Student: Which surface does this nanobody cover on its target, a bacterial glycerol acyltransferase?

The target sequence is: MLKIISKLALRLFGWKSAGKLPELEKYVLIGAPHTSNWDTVFAFLGVGALGLRFRWIAKQSAFPGPLSPILKFFGGIPIDRSVRSSVIKKMVELFNSRDKFVLGIMPEGTRSKTEYWKTGFYYIATGANLPIAFAFMDYGKKRVGIADLILHPTGNIENDMKVIRNFYKDMKGKHPEKQGIIEVKPVE

The starting nanobody is: QVQLQESGGGLVQAGGSLRLSCAASGSISSLNGIGWYRQAPGKQRELVAHSNKNGRIRYADSVKGRFTISRDNAKNTVYLQMNSLKPEDTAVYYCNANEFDDNDELEFYWGQGTQVTVSS

The predicted pose of the binder on its target:
């Protein structure tokens, strides 16, 4: 039902869904590029077309009174983002308390160009012992979906980012000039 | 800081069994999670079995029903009982653990690995 509606909506925009859901009960789903508000629309449509209901985090302020129940129904988790390590720990604890759970994260963090990707997704995945799946939104090709590739993090983010960089290197967001550098800040 | 030492690997015929042990240098009850990964040649290291602080256990689909993870908190040891072994189970098996320190920073630990070889 929702899957069919999502596919039809994508076709009305001239988009096609791609890929299939991982056969996994828990994972972190990362998405890139993220350069416009339309990314949210296509993320829900693309993932909905594959039949996945994923969870996502946002600031408490993004959940205003009458919208809060609706956003939570669609998977929203309001959080206090004042301390990054506390967010990572809370998400790991949430994963560990569930048998089935998929957390969607856009590591670029903003719809504008940034110097480096944010690393929260990686440490959530390693802390909860989870693989990372890859969602994509390619405005150049009008494709949205989940890739066949699964990353099993090793704890070495620099080496693991090579896999991620290779996957996303040719994809274009709605505003390509705002796409972040597909690297994490070097650790000394 | 926790050090992990695996033991119990070896060569076994298909259909056989092995029991892997992972001895920790500290308390395993305080760890956020502890478990087993494996890496076959040319493949990514993958989760085999994991036990978390909340008592939940996870298995890779390829080992469900054949492998069992258990822990002995008094001995600070985690076990992987591997039954009905197949040649595709051939890999280096790694013990892995993590915990959050007093500043909520993630600490992530690996053992050195133990080879399991399953002959046809």

Tutor: It covers two helical stretches and their neighbouring loops. From CDR3, F100 rests on the target's I88, K89 and V92, while CDR2 meets target residues N96 to D99. The binder's Y37, H50, N96 and N98 all hydrogen-bond to the target's N129, and the framework reaches the target's H152 and T154. Numbering is sequential along each chain, rather than by an antibody scheme. Every structure and effect on binding here comes from computation, not experiment.

Student: Suppose the first round introduces I57→L and E107→L into the binder. What happens to binding?

Tutor: Probably little change at all, so the starting sequence remains the working design. Neither position 57 in CDR2 nor 107 in CDR3 makes a lasting target contact, before or after. The binder's R58 stops leaning on the target's K26, at no apparent cost.

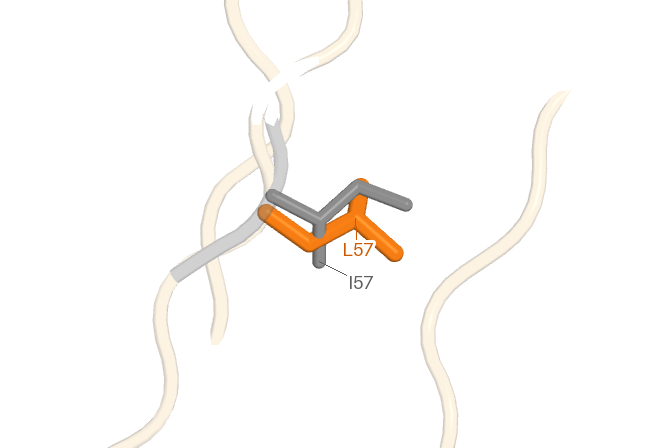
I57→L, with no target residue near enough to draw; close-ups show old side chains in gray, new ones in orange and target residues in blue. The close-ups each come from a single predicted structure, whose polar contacts are dashed; the text counts only contacts that most of the models share.

Student: Are R56→G, N98→A, F100→L and E105→N expected to make the binder stick better?

Tutor: No, predicted binding is far worse, and no reliable placement emerges. Glycine cannot make the salt bridge from R56 in CDR2 to the target's D99. In CDR3, alanine lacks the amide that bonds to the target's G127 and N129, and leucine offers the helix less surface than phenylalanine. Any of these could contribute.

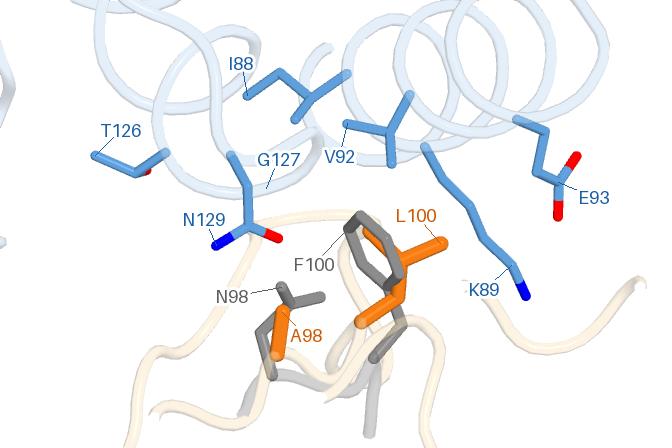
F100→L and N98→A, overlaid on the working design's pose near target I88, K89, V92, G127 and N129.

Student: Is binding preserved with N98→Y, F100→V, D104→S and E105→H?

Tutor: No, it is predicted to fall sharply, leaving the binding position uncertain. Among these CDR3 mutations, tyrosine may crowd the target's G127, valine shortens the reach toward its helix, and serine forfeits D104's salt bridge to target K89.

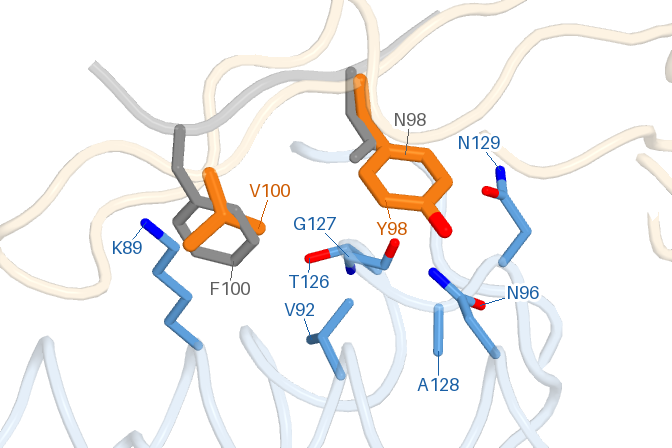
N98→Y and F100→V, overlaid on the working design's pose near target K89, V92, G127 and N129.

Student: Rank N98→D with F100→V against the working design. Which is predicted to bind more strongly?

Tutor: The working design, by a wide predicted margin; the variant finds no convincing fit. Aspartate resembles asparagine in shape, but its side chain cannot donate hydrogen bonds, which may matter beside the target's G127 backbone. Losing the F100 ring is an equally plausible cause.

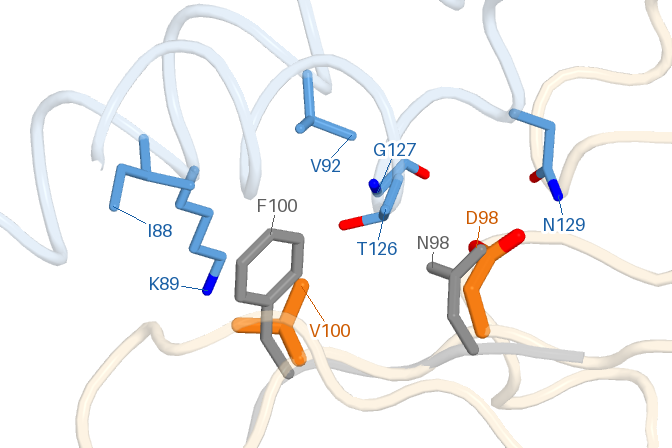
F100→V and N98→D, overlaid on the working design's pose near target I88, V92, G127 and N129.

Student: Would a variant with R56→V, R58→V, F100→Y and F108→E be expected to bind more weakly or more strongly?

Tutor: Much more weakly, most likely, with no dependable model of the complex. Valines cannot reproduce the CDR2 arginines' hydrogen bonds to the target backbone at S97, A128 and N129. Glutamate also puts a charge where CDR3's F108 lies against the target's T126 and G155.

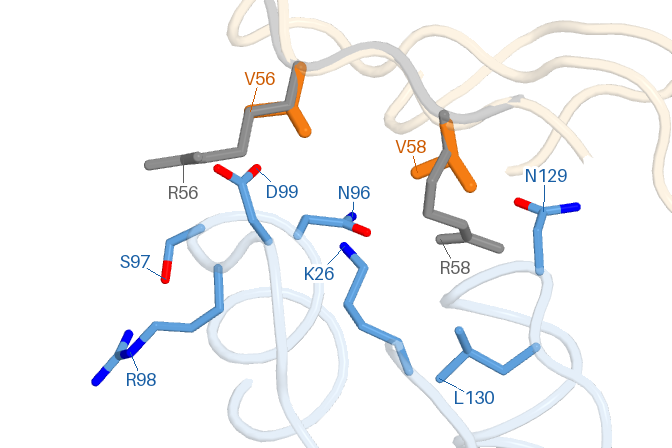
R58→V and R56→V, overlaid on the working design's pose near target K26, S97, D99 and N129.

Student: What happens if the binder takes N32→L, N96→D, F100→E and N103→A?

Tutor: Binding probably weakens greatly, and the new contacts are unresolved. N32 in CDR1 hydrogen-bonds to the target's N96 and G127, which leucine's side chain cannot do. Aspartate alters a partner of target N129, and glutamate brings charge toward the target's nonpolar I88 and V92, where shedding water is presumably costly.

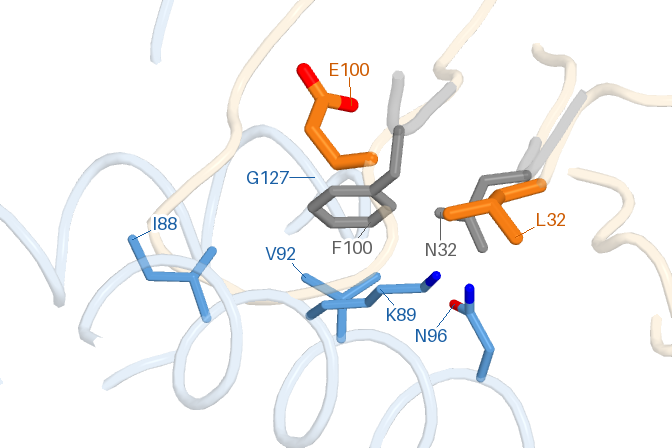
F100→E and N32→L, overlaid on the working design's pose near target I88, V92, N96 and G127.

Student: Does the combination N52→P, N54→P, R56→T and F100→Y improve predicted binding?

Tutor: No, it is computed to be much worse, without a settled pose. CDR2 gives up the side chains of N52 and R56, which bond to the target backbone at N96 and S97. The prolines may also distort the loop.

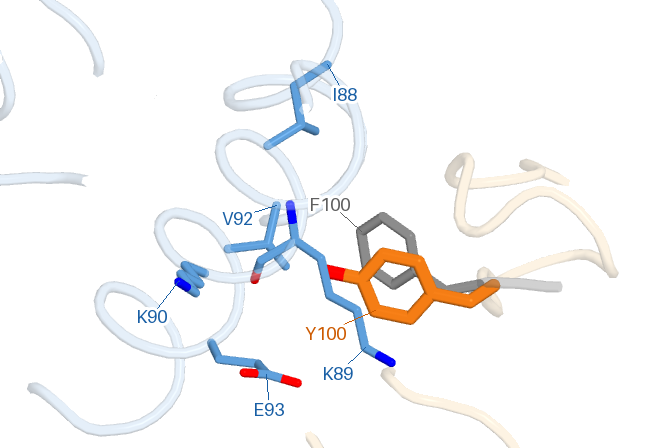
F100→Y, overlaid on the working design's pose near target I88, K89, V92 and E93.

Student: Does binding hold up with N32→D, R56→K, R58→E and N96→Q?

Tutor: No, it is predicted to drop, and the nanobody docks differently. Its D32 and E58 form salt bridges with the target's R81 and R84, respectively. Its K56 and Q96 only graze the target, without the former links to target D99 and N129. The new charge pairs apparently do not make up for the original network.

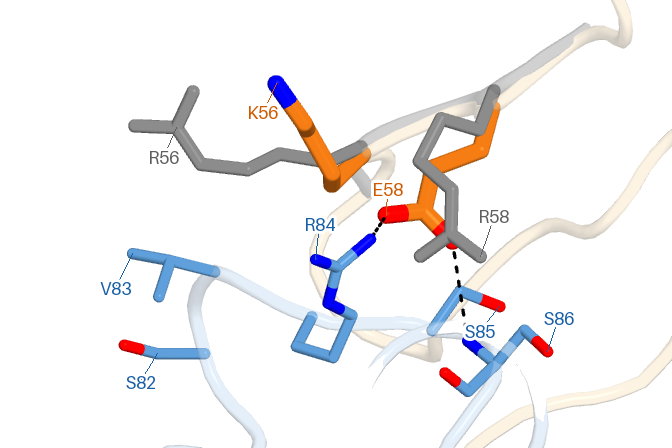
R58→E and R56→K near target S82, V83, R84, S85 and S86, with the old binder laid onto the new pose.

Student: Which is expected to bind more strongly, the working design or a variant with N52→K, N96→G, F100→L and F108→Y?

Tutor: The working design appears far stronger in the predictions, and the variant cannot be placed with confidence. Glycine removes a hydrogen-bond partner of the target's N129, while lysine replaces a compact amide against target N96. Both CDR3 phenylalanines change too, so the cause cannot be singled out.

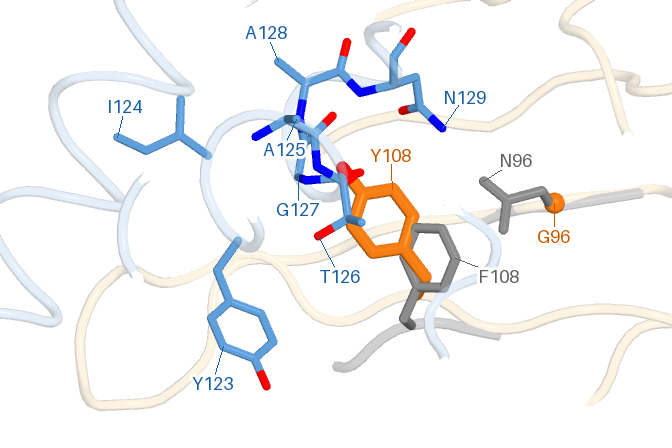
F108→Y and N96→G, overlaid on the working design's pose near target Y123, T126, G127 and N129.

Student: Would N52→Y, R58→N, E99→G and D104→G leave predicted binding weaker or stronger?

Tutor: Far weaker, most likely, with no trustworthy pose. The binder loses the amide that bonds to the target's N96 backbone and the carboxylate that pairs with target K89. Its E99 has no stable contact to lose, but the added glycines could loosen CDR3.

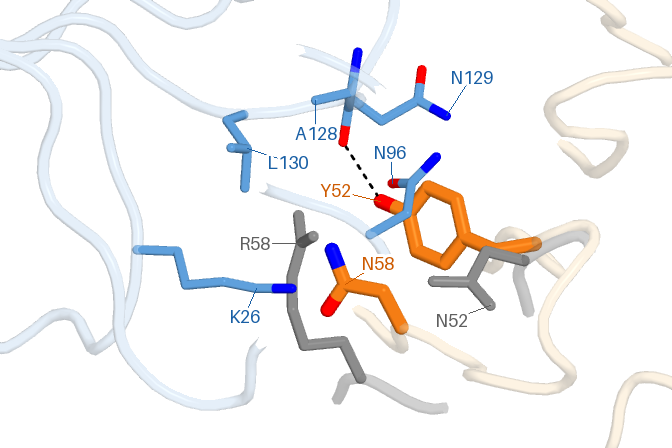
R58→N and N52→Y beside target K26, N96, A128, N129 and L130.

Student: Suppose only N52→A and R56→Y are introduced. What then?

Tutor: Binding probably weakens severely, and no clear docking emerges. Alanine cannot keep N52's bond to the backbone of target N96, and tyrosine lacks the positive charge that suits target D99. With just these mutations, the result suggests that at least one of these CDR2 residues matters greatly.

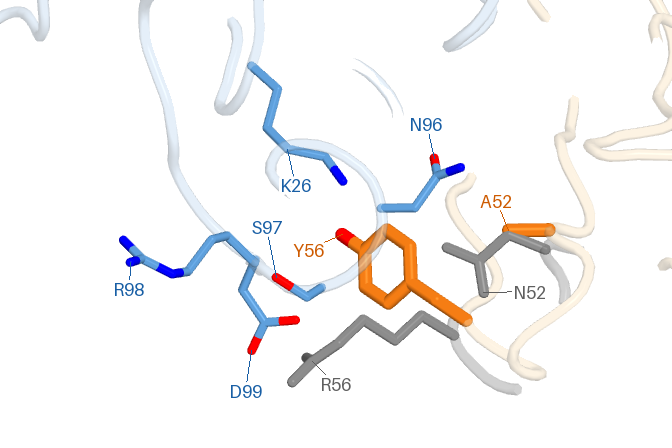
R56→Y and N52→A beside target N96, S97, R98 and D99.

Student: Are N98→Y and L106→I expected to give a tighter grip?

Tutor: No, the predicted grip is much poorer and its geometry uncertain. The binder's N98 fits closely against target G127, where a bulky ring may not. Its L106 lies on the target's Y123, T126 and G127, and isoleucine, branching nearer the backbone, could sit differently there.

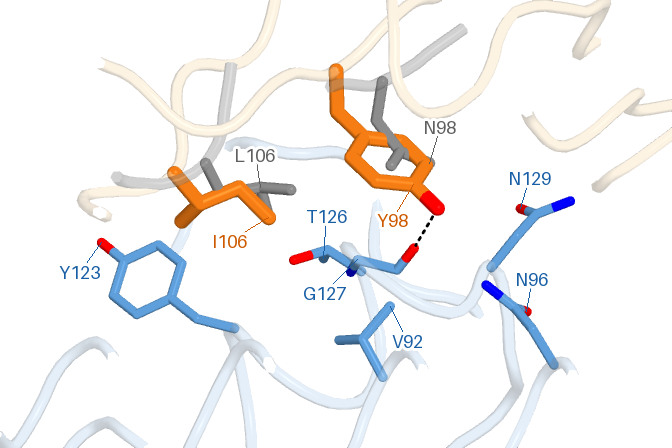
N98→Y and L106→I beside target Y123, T126, G127 and N129.

Student: Is binding retained with E105→P and F108→L?

Tutor: No, it is expected to fall steeply, with no well-defined complex. The binder's E105 only brushes target S85, so its contacts explain little, though proline might bend CDR3 between D104 and L106. Leucine also changes the packing against target T126 and G155, and the effects cannot be separated.

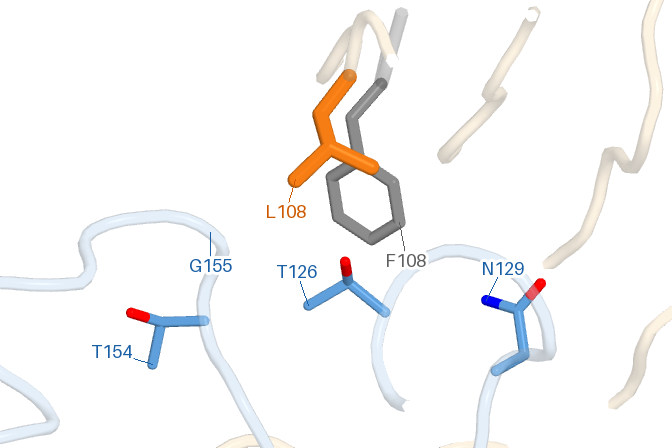
F108→L beside target T126, N129, T154 and G155.

Student: How does N32→T with F100→Y rank against the working design?

Tutor: The working design is predicted to bind far more strongly; the variant has no secure placement. Threonine may be too short to bridge the target's N96 and G127, and tyrosine adds a hydroxyl near a largely nonpolar contact. Even modest mutations can be disruptive together.

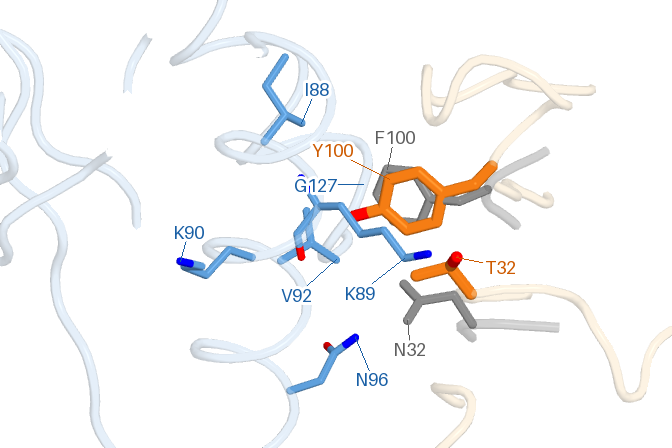
F100→Y and N32→T beside target I88, K89, V92, N96 and G127.

Student: Is computed binding weaker or stronger with N32→S, R56→Y, L106→I and F108→Y?

Tutor: Much weaker, most likely, and the arrangement is unresolved. All three CDRs change: serine shortens a hydrogen-bonding side chain, tyrosine at 56 cannot form a salt bridge with target D99, and both CDR3 mutations reshape the packing around target T126.

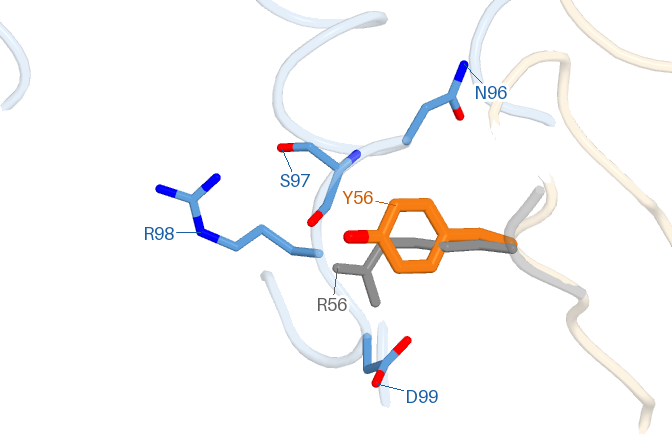
R56→Y, overlaid on the working design's pose near target N96, S97, R98 and D99.

Student: Suppose the binder receives R58→N and F108→N. How does binding respond?

Tutor: It is predicted to improve, and this variant becomes the working design. R58 bonds to the target backbone but sits near the target's K26, another positive charge. Neutral N58 merely skims target N129 and L130, while N108 keeps the contact with target T126 and loses G155. Relief of repulsion may help, but neither mutation is tested alone, and every earlier combination replacing R58 fares worse, including one with R58→N, perhaps because of the accompanying mutations.

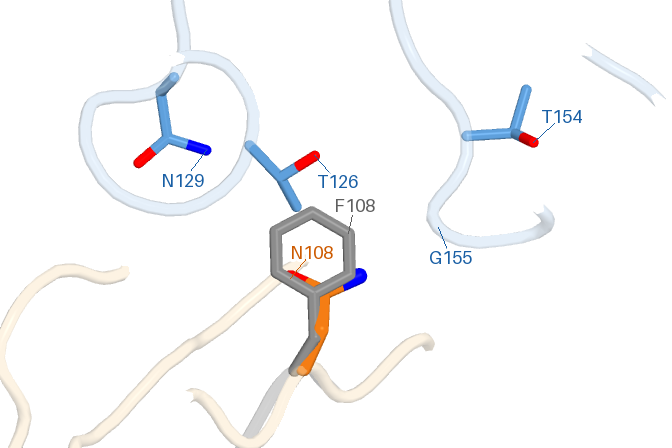
F108→N beside target T126, N129, T154 and G155.

Student: Are N54→L, D102→R, E107→L and N108→V expected to make this working design stick better?

Tutor: Yes, predicted binding improves, and all four are carried forward. In CDR2, L54 settles against the target's S97, which asparagine only grazes. V108 touches target T126 more lightly than N108 does, and binder positions 102 and 107 still have no lasting contact. The added packing may help, as might a less negative CDR3, but the contacts do not fully explain the gain.

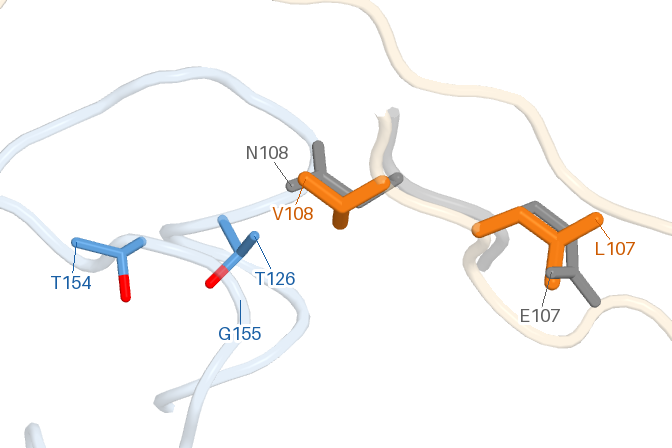
N108→V and E107→L, with target T126, T154 and G155.

Student: Is binding preserved with R56→T, N58→G, F100→W and V108→T?

Tutor: No, it is predicted to decline, so the working design stays. W100 covers the same target residues as F100, but T56 loses the hold on target S97, R98 and D99, and G58 and T108 make no sustained contact. The pose shifts: binder Y37 trades its hydrogen bond with target N129 for packing on T154, while binder N32 and Q44 lose bonds to target N96 and I150. New contacts from binder R45 and D104 apparently do not compensate.

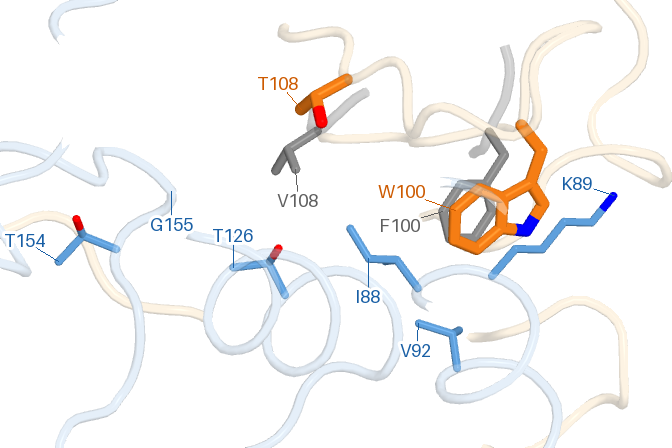
F100→W and V108→T, with target I88, K89, V92, T126, T154 and G155.

Student: Which design comes out best overall?

Tutor: The one carrying N54→L, R58→N, D102→R, E107→L and F108→V relative to the start. It is predicted to bind far better than the starting nanobody, with a confidently modelled interface.

Its sequence is: QVQLQESGGGLVQAGGSLRLSCAASGSISSLNGIGWYRQAPGKQRELVAHSNKLGRINYADSVKGRFTISRDNAKNTVYLQMNSLKPEDTAVYYCNANEFDRNDELLVYWGQGTQVTVSS

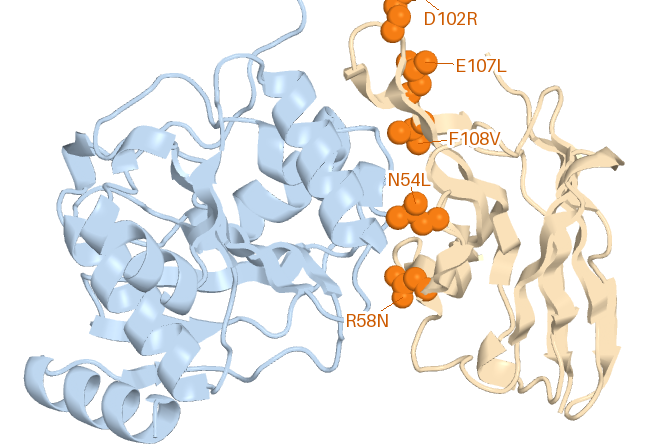
The final complex, with the target pale blue, the binder pale orange and side chains that differ from the start as orange spheres.

Student: What does this target want from a binder?

Tutor: The predictions favor a close-fitting polar network: binder Y37, H50, N96 and N98 around target N129, with the small amides of N32 and N52 at target N96. They favor positive R56 opposite target D99, negative D104 opposite target K89, phenylalanine at 100 on the target's I88 and V92, and leucine at 106 over its T126 and G127. Framework Q44 and W110 add hydrogen bonds to the target backbone, though neither is varied.

The room for change appears to be at the edges, where the best design has leucine at 54, neutral asparagine at 58 and a smaller side chain at 108. The predictions argue against combinations that disturb binder positions 32, 52, 56, 96, 98 or 100, and suggest caution with proline or glycine in the contacting loops. Because the mutations all come in groups, each residue's individual role remains an inference.